The binder covers a patch of a flavodoxin family protein from Actinomycetota: one face of a helix, the loop and strand that follow it, and part of a helix near the C-terminus. The patch mixes greasy side chains with charged ones and exposed backbone.

Target sequence: MRAVVIYESLTGNTRKVADLVAAGLTEAGHPTVACPVTMIDYAALHEAELVVVGGWTDGLFFVAQRPGRLGRLKKIPAIAGKRALCYATYALDAGRVLEKLIAVVESKGAVVEGGMTIRRDRLEQGAADLVDRVLANVVSA

The binder is a nanobody, with three variable loops (CDR1 to CDR3) on a framework.

Starting sequence: QVQLQESGGGLVQPGGSLRLSCAASGSVSSILVTGWYRQPPGKQREWVATILRDGGTTYADSVKGRFAISRDNAKNTVYLQMNDLKPEDTAVYYCNAKMNYWGSWGQGTQVTVSS

A model of the two together, with the target as the first chain:
């Protein structure tokens, strides 16, 4: 299976998860590249069967949390019929960010299978959990 | 975990209406997003409509204005009202609920639009 991780990252947390997920899936025999939403690898995206979309939590003091720089994420091209997963990184509270990110990715035509939130002090464990979920649910189907 | 049961599919003439139901059971408080997908004959599964926990809704362009997604929280049931049905709406319709980690799918309900 081929996959791509498309991410938006402000301080590097979401990028770190994307790189770890891409490395973990590739090591498991599933060629995966990670790219920022501002520099999407369109050839890899075209060939991918799975699209992982990563965002970060924006909001002030547990209030008005939203996907960070959502306008960039809305520029993801149409990915009709592709399977997708979402993750959102956060510091204190993700609020409803994951739900909103899922809705954006669905609006691009993807079949979104699920998602998770990943606290910034557990990026390695969160990335490993996401890889395990992909291997258990997407590949072994 | 969450279990989903679709109902309300059937055979209908073009221009007709159907209402699909998706009853959720189990750990329903863990559901983040509920939606409908469909798989036309010989084609890939495609997204139809979504309802968020806050009541926000979104629709695929091909169904906007004809379909309406709604929720009855007392019954843990999500509905898809389908109006002005067309032959291209013929598909197996699937309910999907997304939780943290992974989502659940129903078994599907067949909708056939034919004269």
């Amino acid at each position: 299976m081929r996959a791509v991780v498309i991410y938006e990252s402000l301080t590097g947390n979401t990028r770190k998860v994307a790189d770890l997920v891409a490395a973990g899936l590739t090591e498991a025999g599933h060629p995966t590249v990670a790219c920022p939403v501002t520099m999407i690898d369109y050839a890899a995206l075209h060939e991918a069967e799975l699209v992982v979309v990563g965002g970060w939590t924006d909001g002030l003091f547990f209030v008005a949390q939203r996907p960070g720089r959502l306008g960039r994420l809305k520029k993801i091209p149409a990915i009709a019929g592709k399977r997708a997963l979402c993750y959102a990184t956060y510091a204190l509270d993700a609020g409803r960010v994951l739900e909103k990110l899922i809705a954006v990715v669905e609006s691009k035509g993807a079949v979104v299978e699920g998602g998770m939130t990943i606290r910034r002090d557990r990026l390695e464990q969160g990335a490993a959990d996401l890889v395990d979920r992909v291997l258990a649910n997407v590949v072994s189907a | 975990q969450v279990q989903l049961q679709e109902s309300g599919g059937g055979l209908v003439q073009p221009g007709g209406s159907l209402r699909l139901s998706c009853a959720a059971s189990g750990s329903v408080s863990s559901i983040l997003v509920t939606g409908w997908y469909r798989q036309p004959p010989g084609k890939q599964r495609e997204w139809v409509a979504t309802i968020l926990r806050d009541g926000g809704t979104t629709y695929a362009d091909s169904v906007k204005g004809r379909f309406a997604i709604s929720r009855d929280n007392a019954k843990n049931t999500v509905y898809l009202q389908m109006n002005d049905l067309k032959p291209e709406d013929t598909a197996v319709y699937y309910c999907n609920a997304k939780m943290n980690y992974w989502g659940s799918w129903g078994q599907g309900t067949q909708v056939t639009v034919s004269s």

Both chains are numbered sequentially, without an antibody numbering scheme, and residues belong to the binder unless marked as the target's. Every structure and outcome here is predicted, and none rests on a binding measurement. Each variant is compared with the parent sequence, the best design up to that point.

## Variant 1

Q: What does R53K do in CDR2?

A: It performs about as well as the parent sequence in silico and is not kept. R53 forms a salt bridge with target E99 but also lies near the positive target R96. Lysine only grazes either, so losing an attraction may be offset by easing a repulsion.

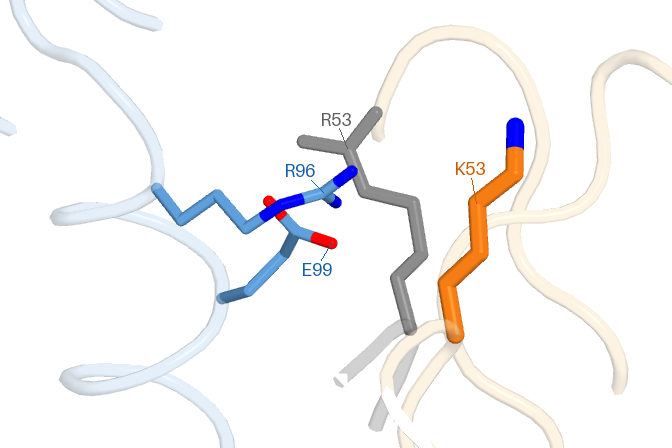
R53K beside target R96 and E99, with the old side chain gray, the new one orange and target residues blue. Throughout, dashed lines are the polar contacts of just the one model drawn; some don't hold up in repeat predictions, and the text doesn't count them.

## Variant 2

Q: How does D54T, next door in CDR2, fare?

A: The modelled interaction gets weaker. D54 only brushes target R96, yet with threonine the binder cannot be placed reliably. Such a faint contact explains little, though the negative charge may help beside the two chains' arginines.

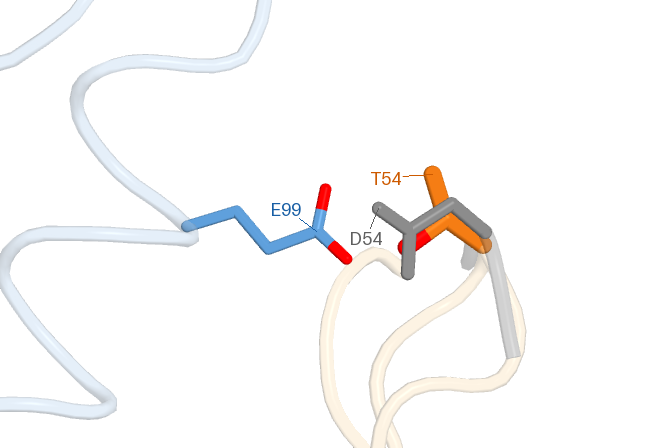
D54T, shown with target E99.

## Variant 3

Q: What happens when D54N is combined with W102R in CDR3?

A: The variant underperforms badly in silico. W102 lies against target L85, E113, R133, N137 and V138, and the new pair leaves no trustworthy binding geometry. Trading a broad ring for a positive charge near target R133 could be costly, but D54 loses its charge too, so the blame cannot be assigned.

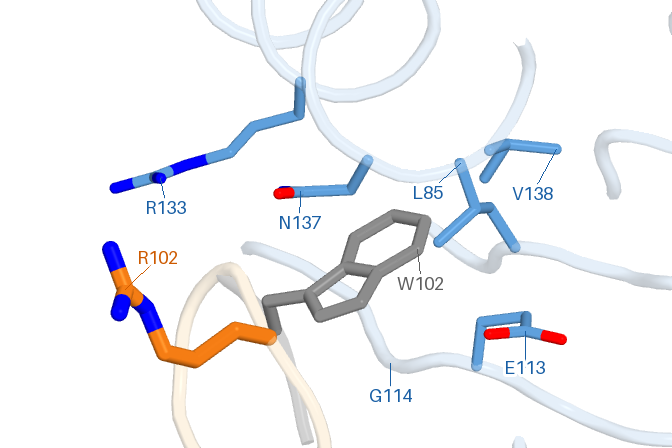
W102R among target L85, E113, R133, N137 and V138.

## Variant 4

Q: Does V33L in CDR1 make a difference?

A: Yes, it outperforms the parent sequence in silico and is carried forward. Valine and leucine both rest against E99 and I102 on the target helix. The partners are unchanged, so the gain may come from the slightly longer side chain reaching the helix more comfortably.

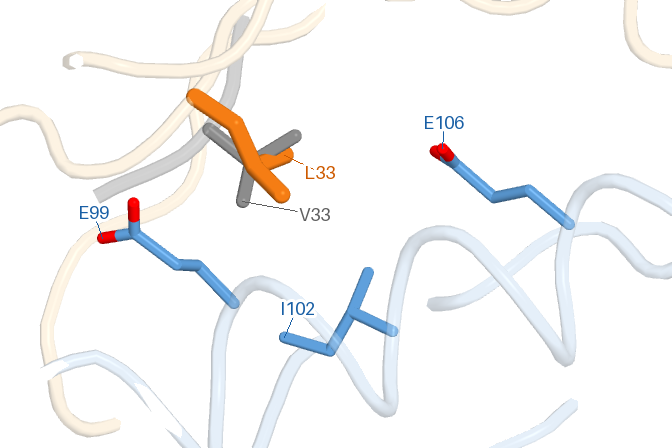
V33L facing target E99, I102 and E106.

## Variant 5

Q: What follows from T50D in the framework-adjacent start of CDR2?

A: A weaker modelled interaction. The hydroxyl of T50 hydrogen-bonds to target E106. Aspartate replaces that bond with a negative charge beside a negative charge, and repulsion is the likely cost.

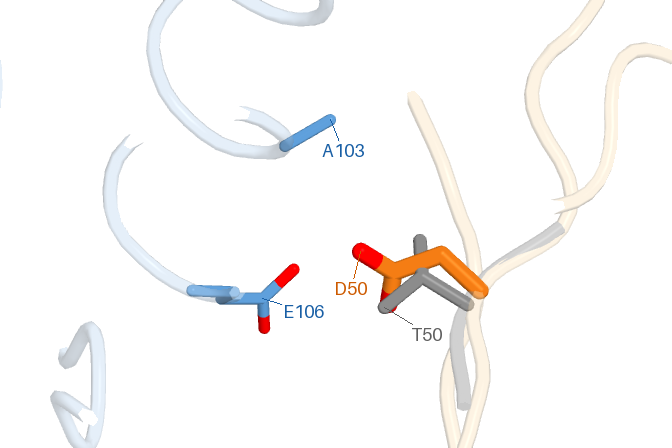
T50D near target A103 and E106.

## Variant 6

Q: How do R53Y in CDR2 and N96Y at the base of CDR3 perform together?

A: They underperform by a wide margin in silico. In the parent sequence, R53 leans on target R96 despite their shared charge, while N96 hardly reaches target V112. With both tyrosines, the placement becomes uncertain. Either ring might crowd the interface, and neither is tested alone.

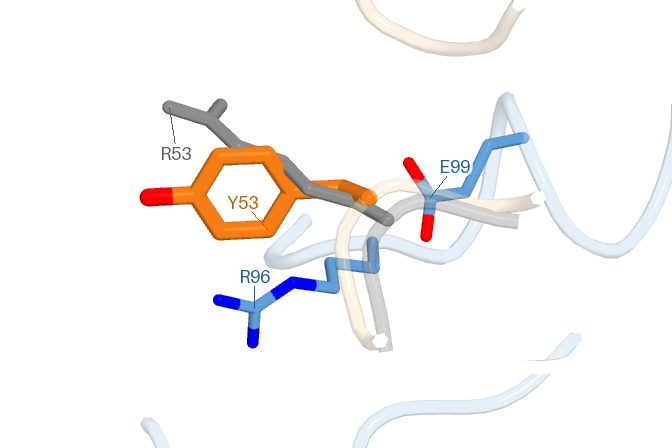
R53Y alongside target R96 and E99.

## Variant 7

Q: What about R53K paired with W102N?

A: The modelled interaction gets much weaker, and no dependable complex emerges. R53K alone made little difference in an earlier parent sequence, which points toward W102N. A small polar amide probably cannot cover the surface around target L85 and V138 as tryptophan does.

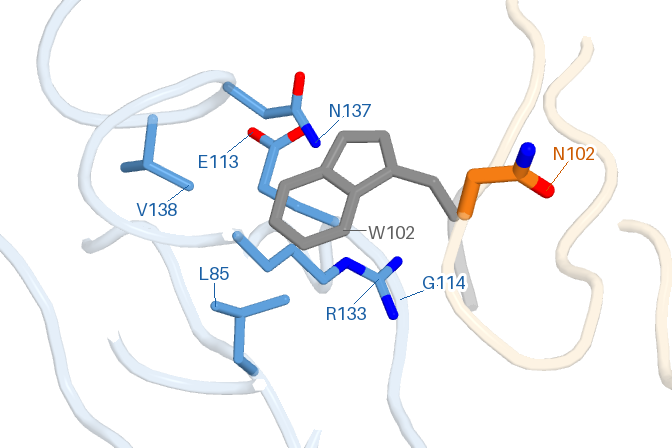
W102N with target L85, E113, R133, N137 and V138.

## Variant 8

Q: What is the effect of L32K in CDR1 with D54Y in CDR2?

A: This variant underperforms in silico. Faint contacts become closer ones, with K32 against target E99 and Y54 against target R96. K98 also reaches target G114, and R53 no longer sits close to target R96. However, framework Y37 loses its hydrogen bond to the backbone of target V112, which may outweigh the added contact.

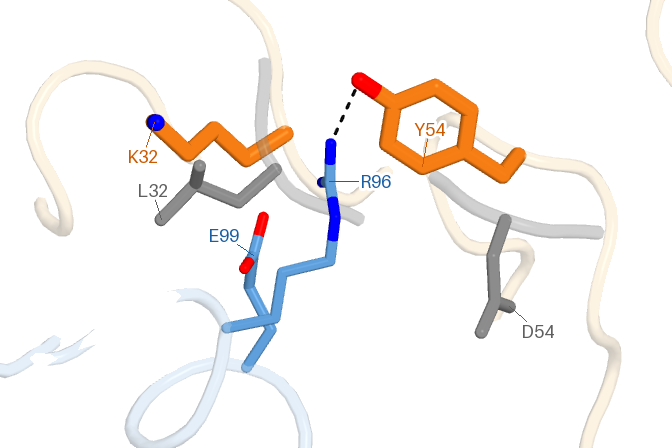
D54Y and L32K near target R96 and E99.

## Variant 9

Q: How does the binder respond to L33R?

A: Its modelled interaction weakens sharply. L33 sits against target E99 and I102, whereas arginine leaves the binder without a convincing placement. The nearby glutamate might seem to invite a positive charge, but arginine is probably too long for this space.

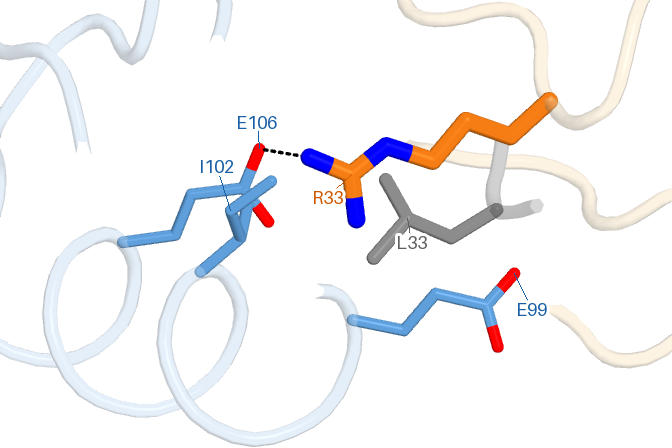
L33R by target E99, I102 and E106.

## Variant 10

Q: What does G103K bring to CDR3?

A: A large drop in performance in silico. G103 makes a backbone-to-backbone hydrogen bond with target E113, and with lysine the complex can no longer be modelled with confidence. Glycine's flexibility and lack of a side chain may be what lets the backbones meet.

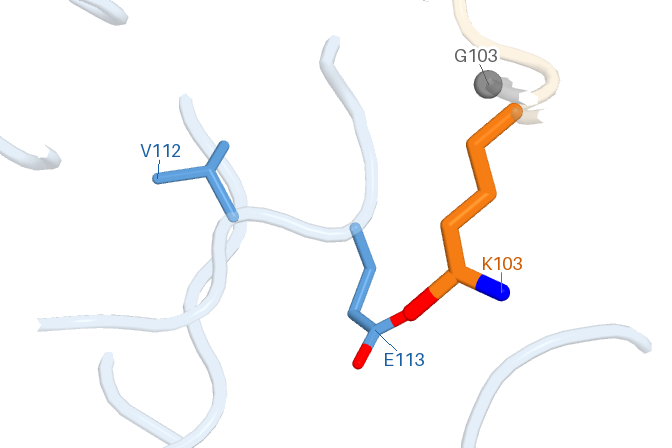
G103K next to target V112 and E113.

## Variant 11

Q: Where do T34M in CDR1 and Y101D in CDR3 lead?

A: The modelled interaction gets stronger, and both substitutions join the parent sequence. D101 keeps tyrosine's backbone hydrogen bond with target G115 and exchanges contact with target M116 for a salt bridge to target R133. Meanwhile, L32 settles against target L98, and N100 hydrogen-bonds to target T117, including its backbone. Residue 34 has no lasting target contact before or after, but it could help shape the loops, so the credit belongs to the pair.

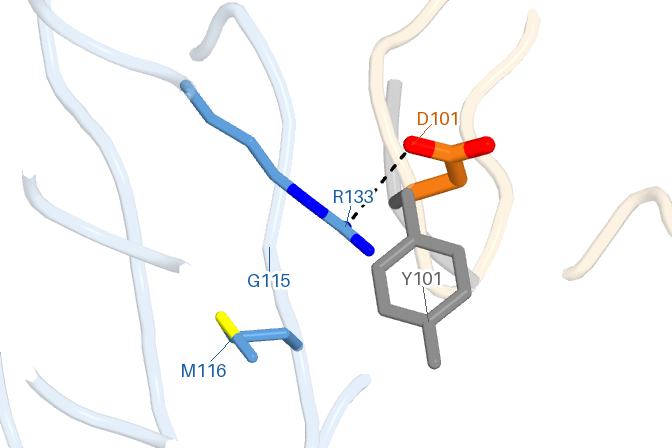
Y101D with target G115, M116 and R133.

## Variant 12

Q: What comes of L33R together with L52K in CDR2?

A: The pair underperforms heavily in silico, with no reliable docking arrangement. Both leucines touch target E99, and L33 also meets target I102. L33R was already very costly alone, so this says little about lysine at position 52.

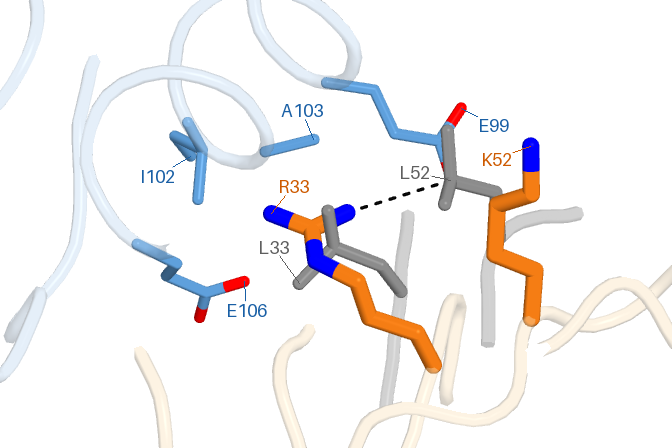
L33R and L52K facing target E99, I102, A103 and E106.

## Variant 13

Q: How does W102D compare with the parent sequence?

A: It underperforms in silico. Aspartate gives up tryptophan's contacts with target L85, E113, N137 and V138 and only skims target G115 and R133. The backbone bond between G103 and target E113 also goes. New contacts, K98 with target G114 and D101 with target M116, apparently do not compensate.

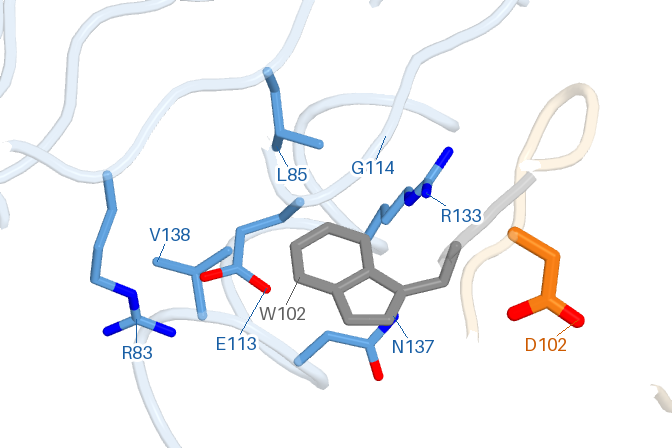
W102D amid target L85, E113, R133, N137 and V138.

## Variant 14

Q: What does D54T do in the current parent sequence?

A: The modelled interaction becomes far weaker. D54 now forms a salt bridge with target R96, which threonine can touch but cannot match in charge. R53 also loses its salt bridge to target E99, and T50 its close fit against target E106. The lost charge pair may explain why this substitution costs more than it did earlier.

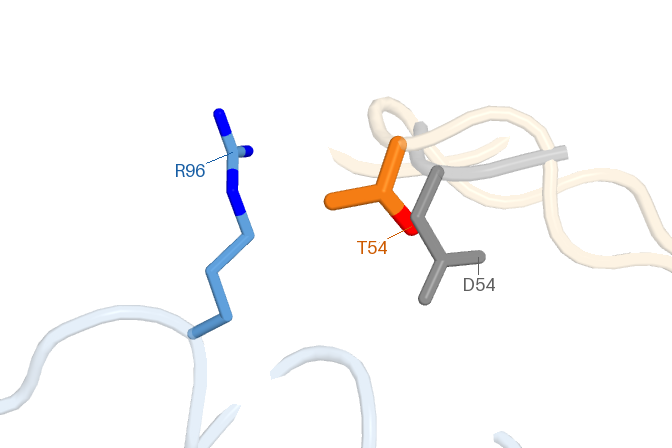
D54T beside target R96.

## Variant 15

Q: And W102H?

A: It underperforms severely in silico. Of tryptophan's contacts, histidine retains only a glancing one with target E113. D101 gains a backbone hydrogen bond to target R133, but N100 loses one to target T117. The smaller ring seems unable to span the patch, although the contacts do not clearly explain why it costs more than aspartate.

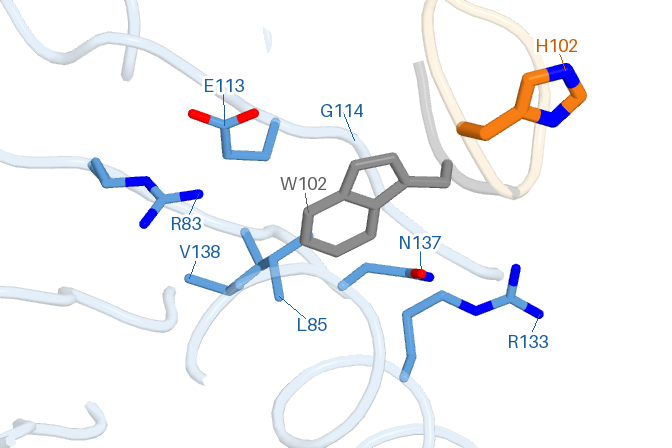
W102H surrounded by target L85, E113, R133, N137 and V138.

## Variant 16

Q: What is the result of L33N?

A: The variant outperforms the parent sequence in silico and takes its place. Asparagine gives up leucine's contact with target I102 but stays against target E99 and adds a hydrogen bond to its backbone. Taken with valine, leucine and arginine, this suggests that the site suits a medium-length side chain, especially one able to bond to the helix.

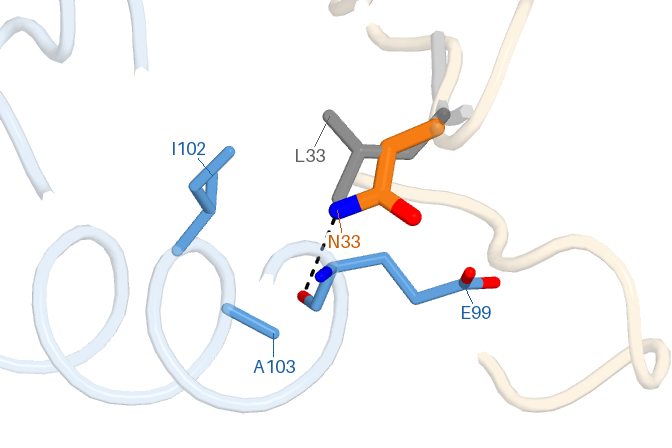
L33N against target E99, I102 and A103.

## Variant 17

Q: What does the same exchange do one position earlier, as L32N?

A: Here the modelled interaction gets much weaker. L32 touches target L98 and E99, while asparagine keeps only the latter. N100 also loses contact with target L98 and M116 and its bond to the backbone of target T117, although D101 gains a backbone bond to target R133. Leucine probably completes a greasy cluster that steadies CDR3.

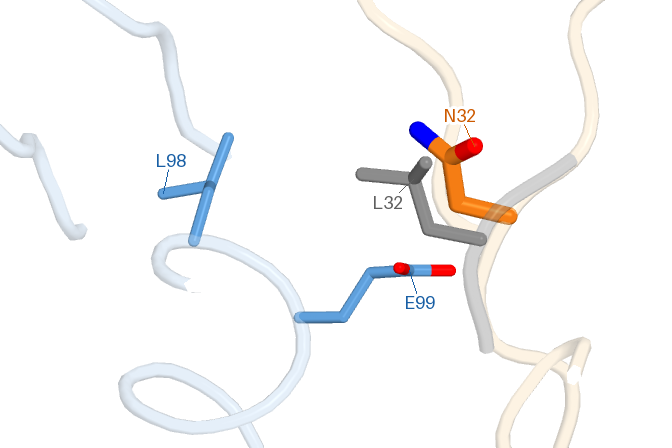
L32N near target L98 and E99.

## Variant 18

Q: How does K98R in CDR3 turn out?

A: It underperforms drastically in silico. K98 runs along target I102 and V112, forms a salt bridge with target E106 and hydrogen-bonds to the backbone of target V112. Arginine preserves the charge, yet the binder's position becomes unreliable, suggesting that its broader tip does not fit.

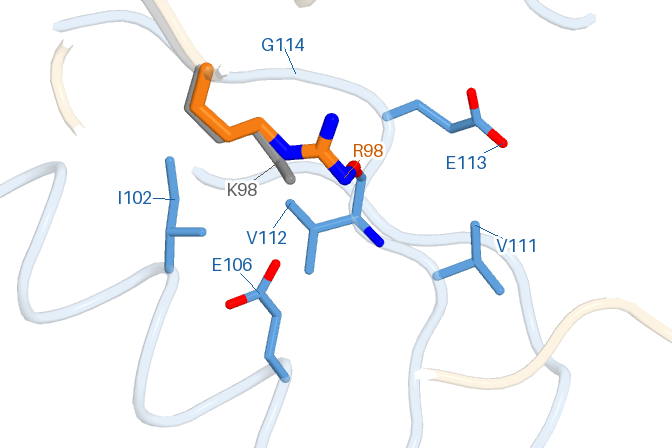
K98R among target I102, E106, V111, V112, E113 and G114.

## The final design

The best design is variant 16, which carries V33N (by way of leucine), T34M and Y101D. It far outperforms the starting sequence in silico, and its interface is predicted with confidence.

Final sequence: QVQLQESGGGLVQPGGSLRLSCAASGSVSSILNMGWYRQPPGKQREWVATILRDGGTTYADSVKGRFAISRDNAKNTVYLQMNDLKPEDTAVYYCNAKMNDWGSWGQGTQVTVSS

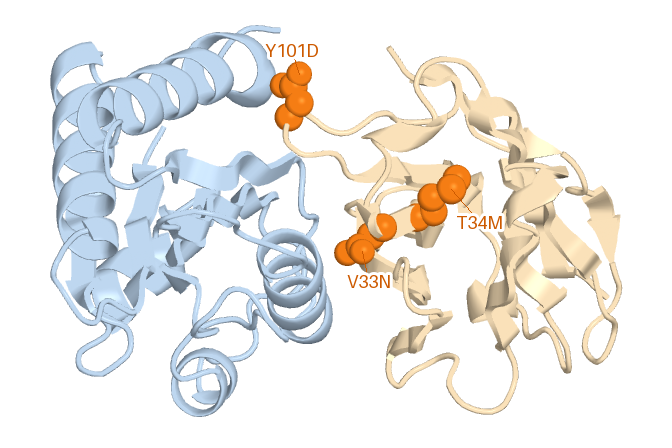
The final complex, with the target pale blue, the binder pale orange and side chains that differ from the start as orange spheres.

## What this target wants

Along the target helix, the predictions favor leucine at position 32 against target L98, and a medium-length hydrogen-bond donor, asparagine, at 33 for the backbone of target E99. Target E106 is served by the hydroxyls of Y37 and T50 and the slim, positive K98. Aspartate is favored at 54, near target R96, although its salt bridge is not present in every model.

Along the target's loop and strand, the predictions favor backbone pairing, with D101 meeting target G115 and G103 meeting target E113, while N100 bonds to target T117. Aspartate at 101, tested only alongside M34, complements target R133. Position 102 calls for tryptophan's broad ring over target L85 and V138. Framework W47 and W105 add contact with target S107 and V111 respectively, though neither is varied.

The models argue against a negative charge at 50, arginine at 33 or 98, lysine in place of G103, asparagine at 32, and smaller polar residues at 102. A charge that looks complementary is not enough in these predictions, because the side chain also has to fit the space.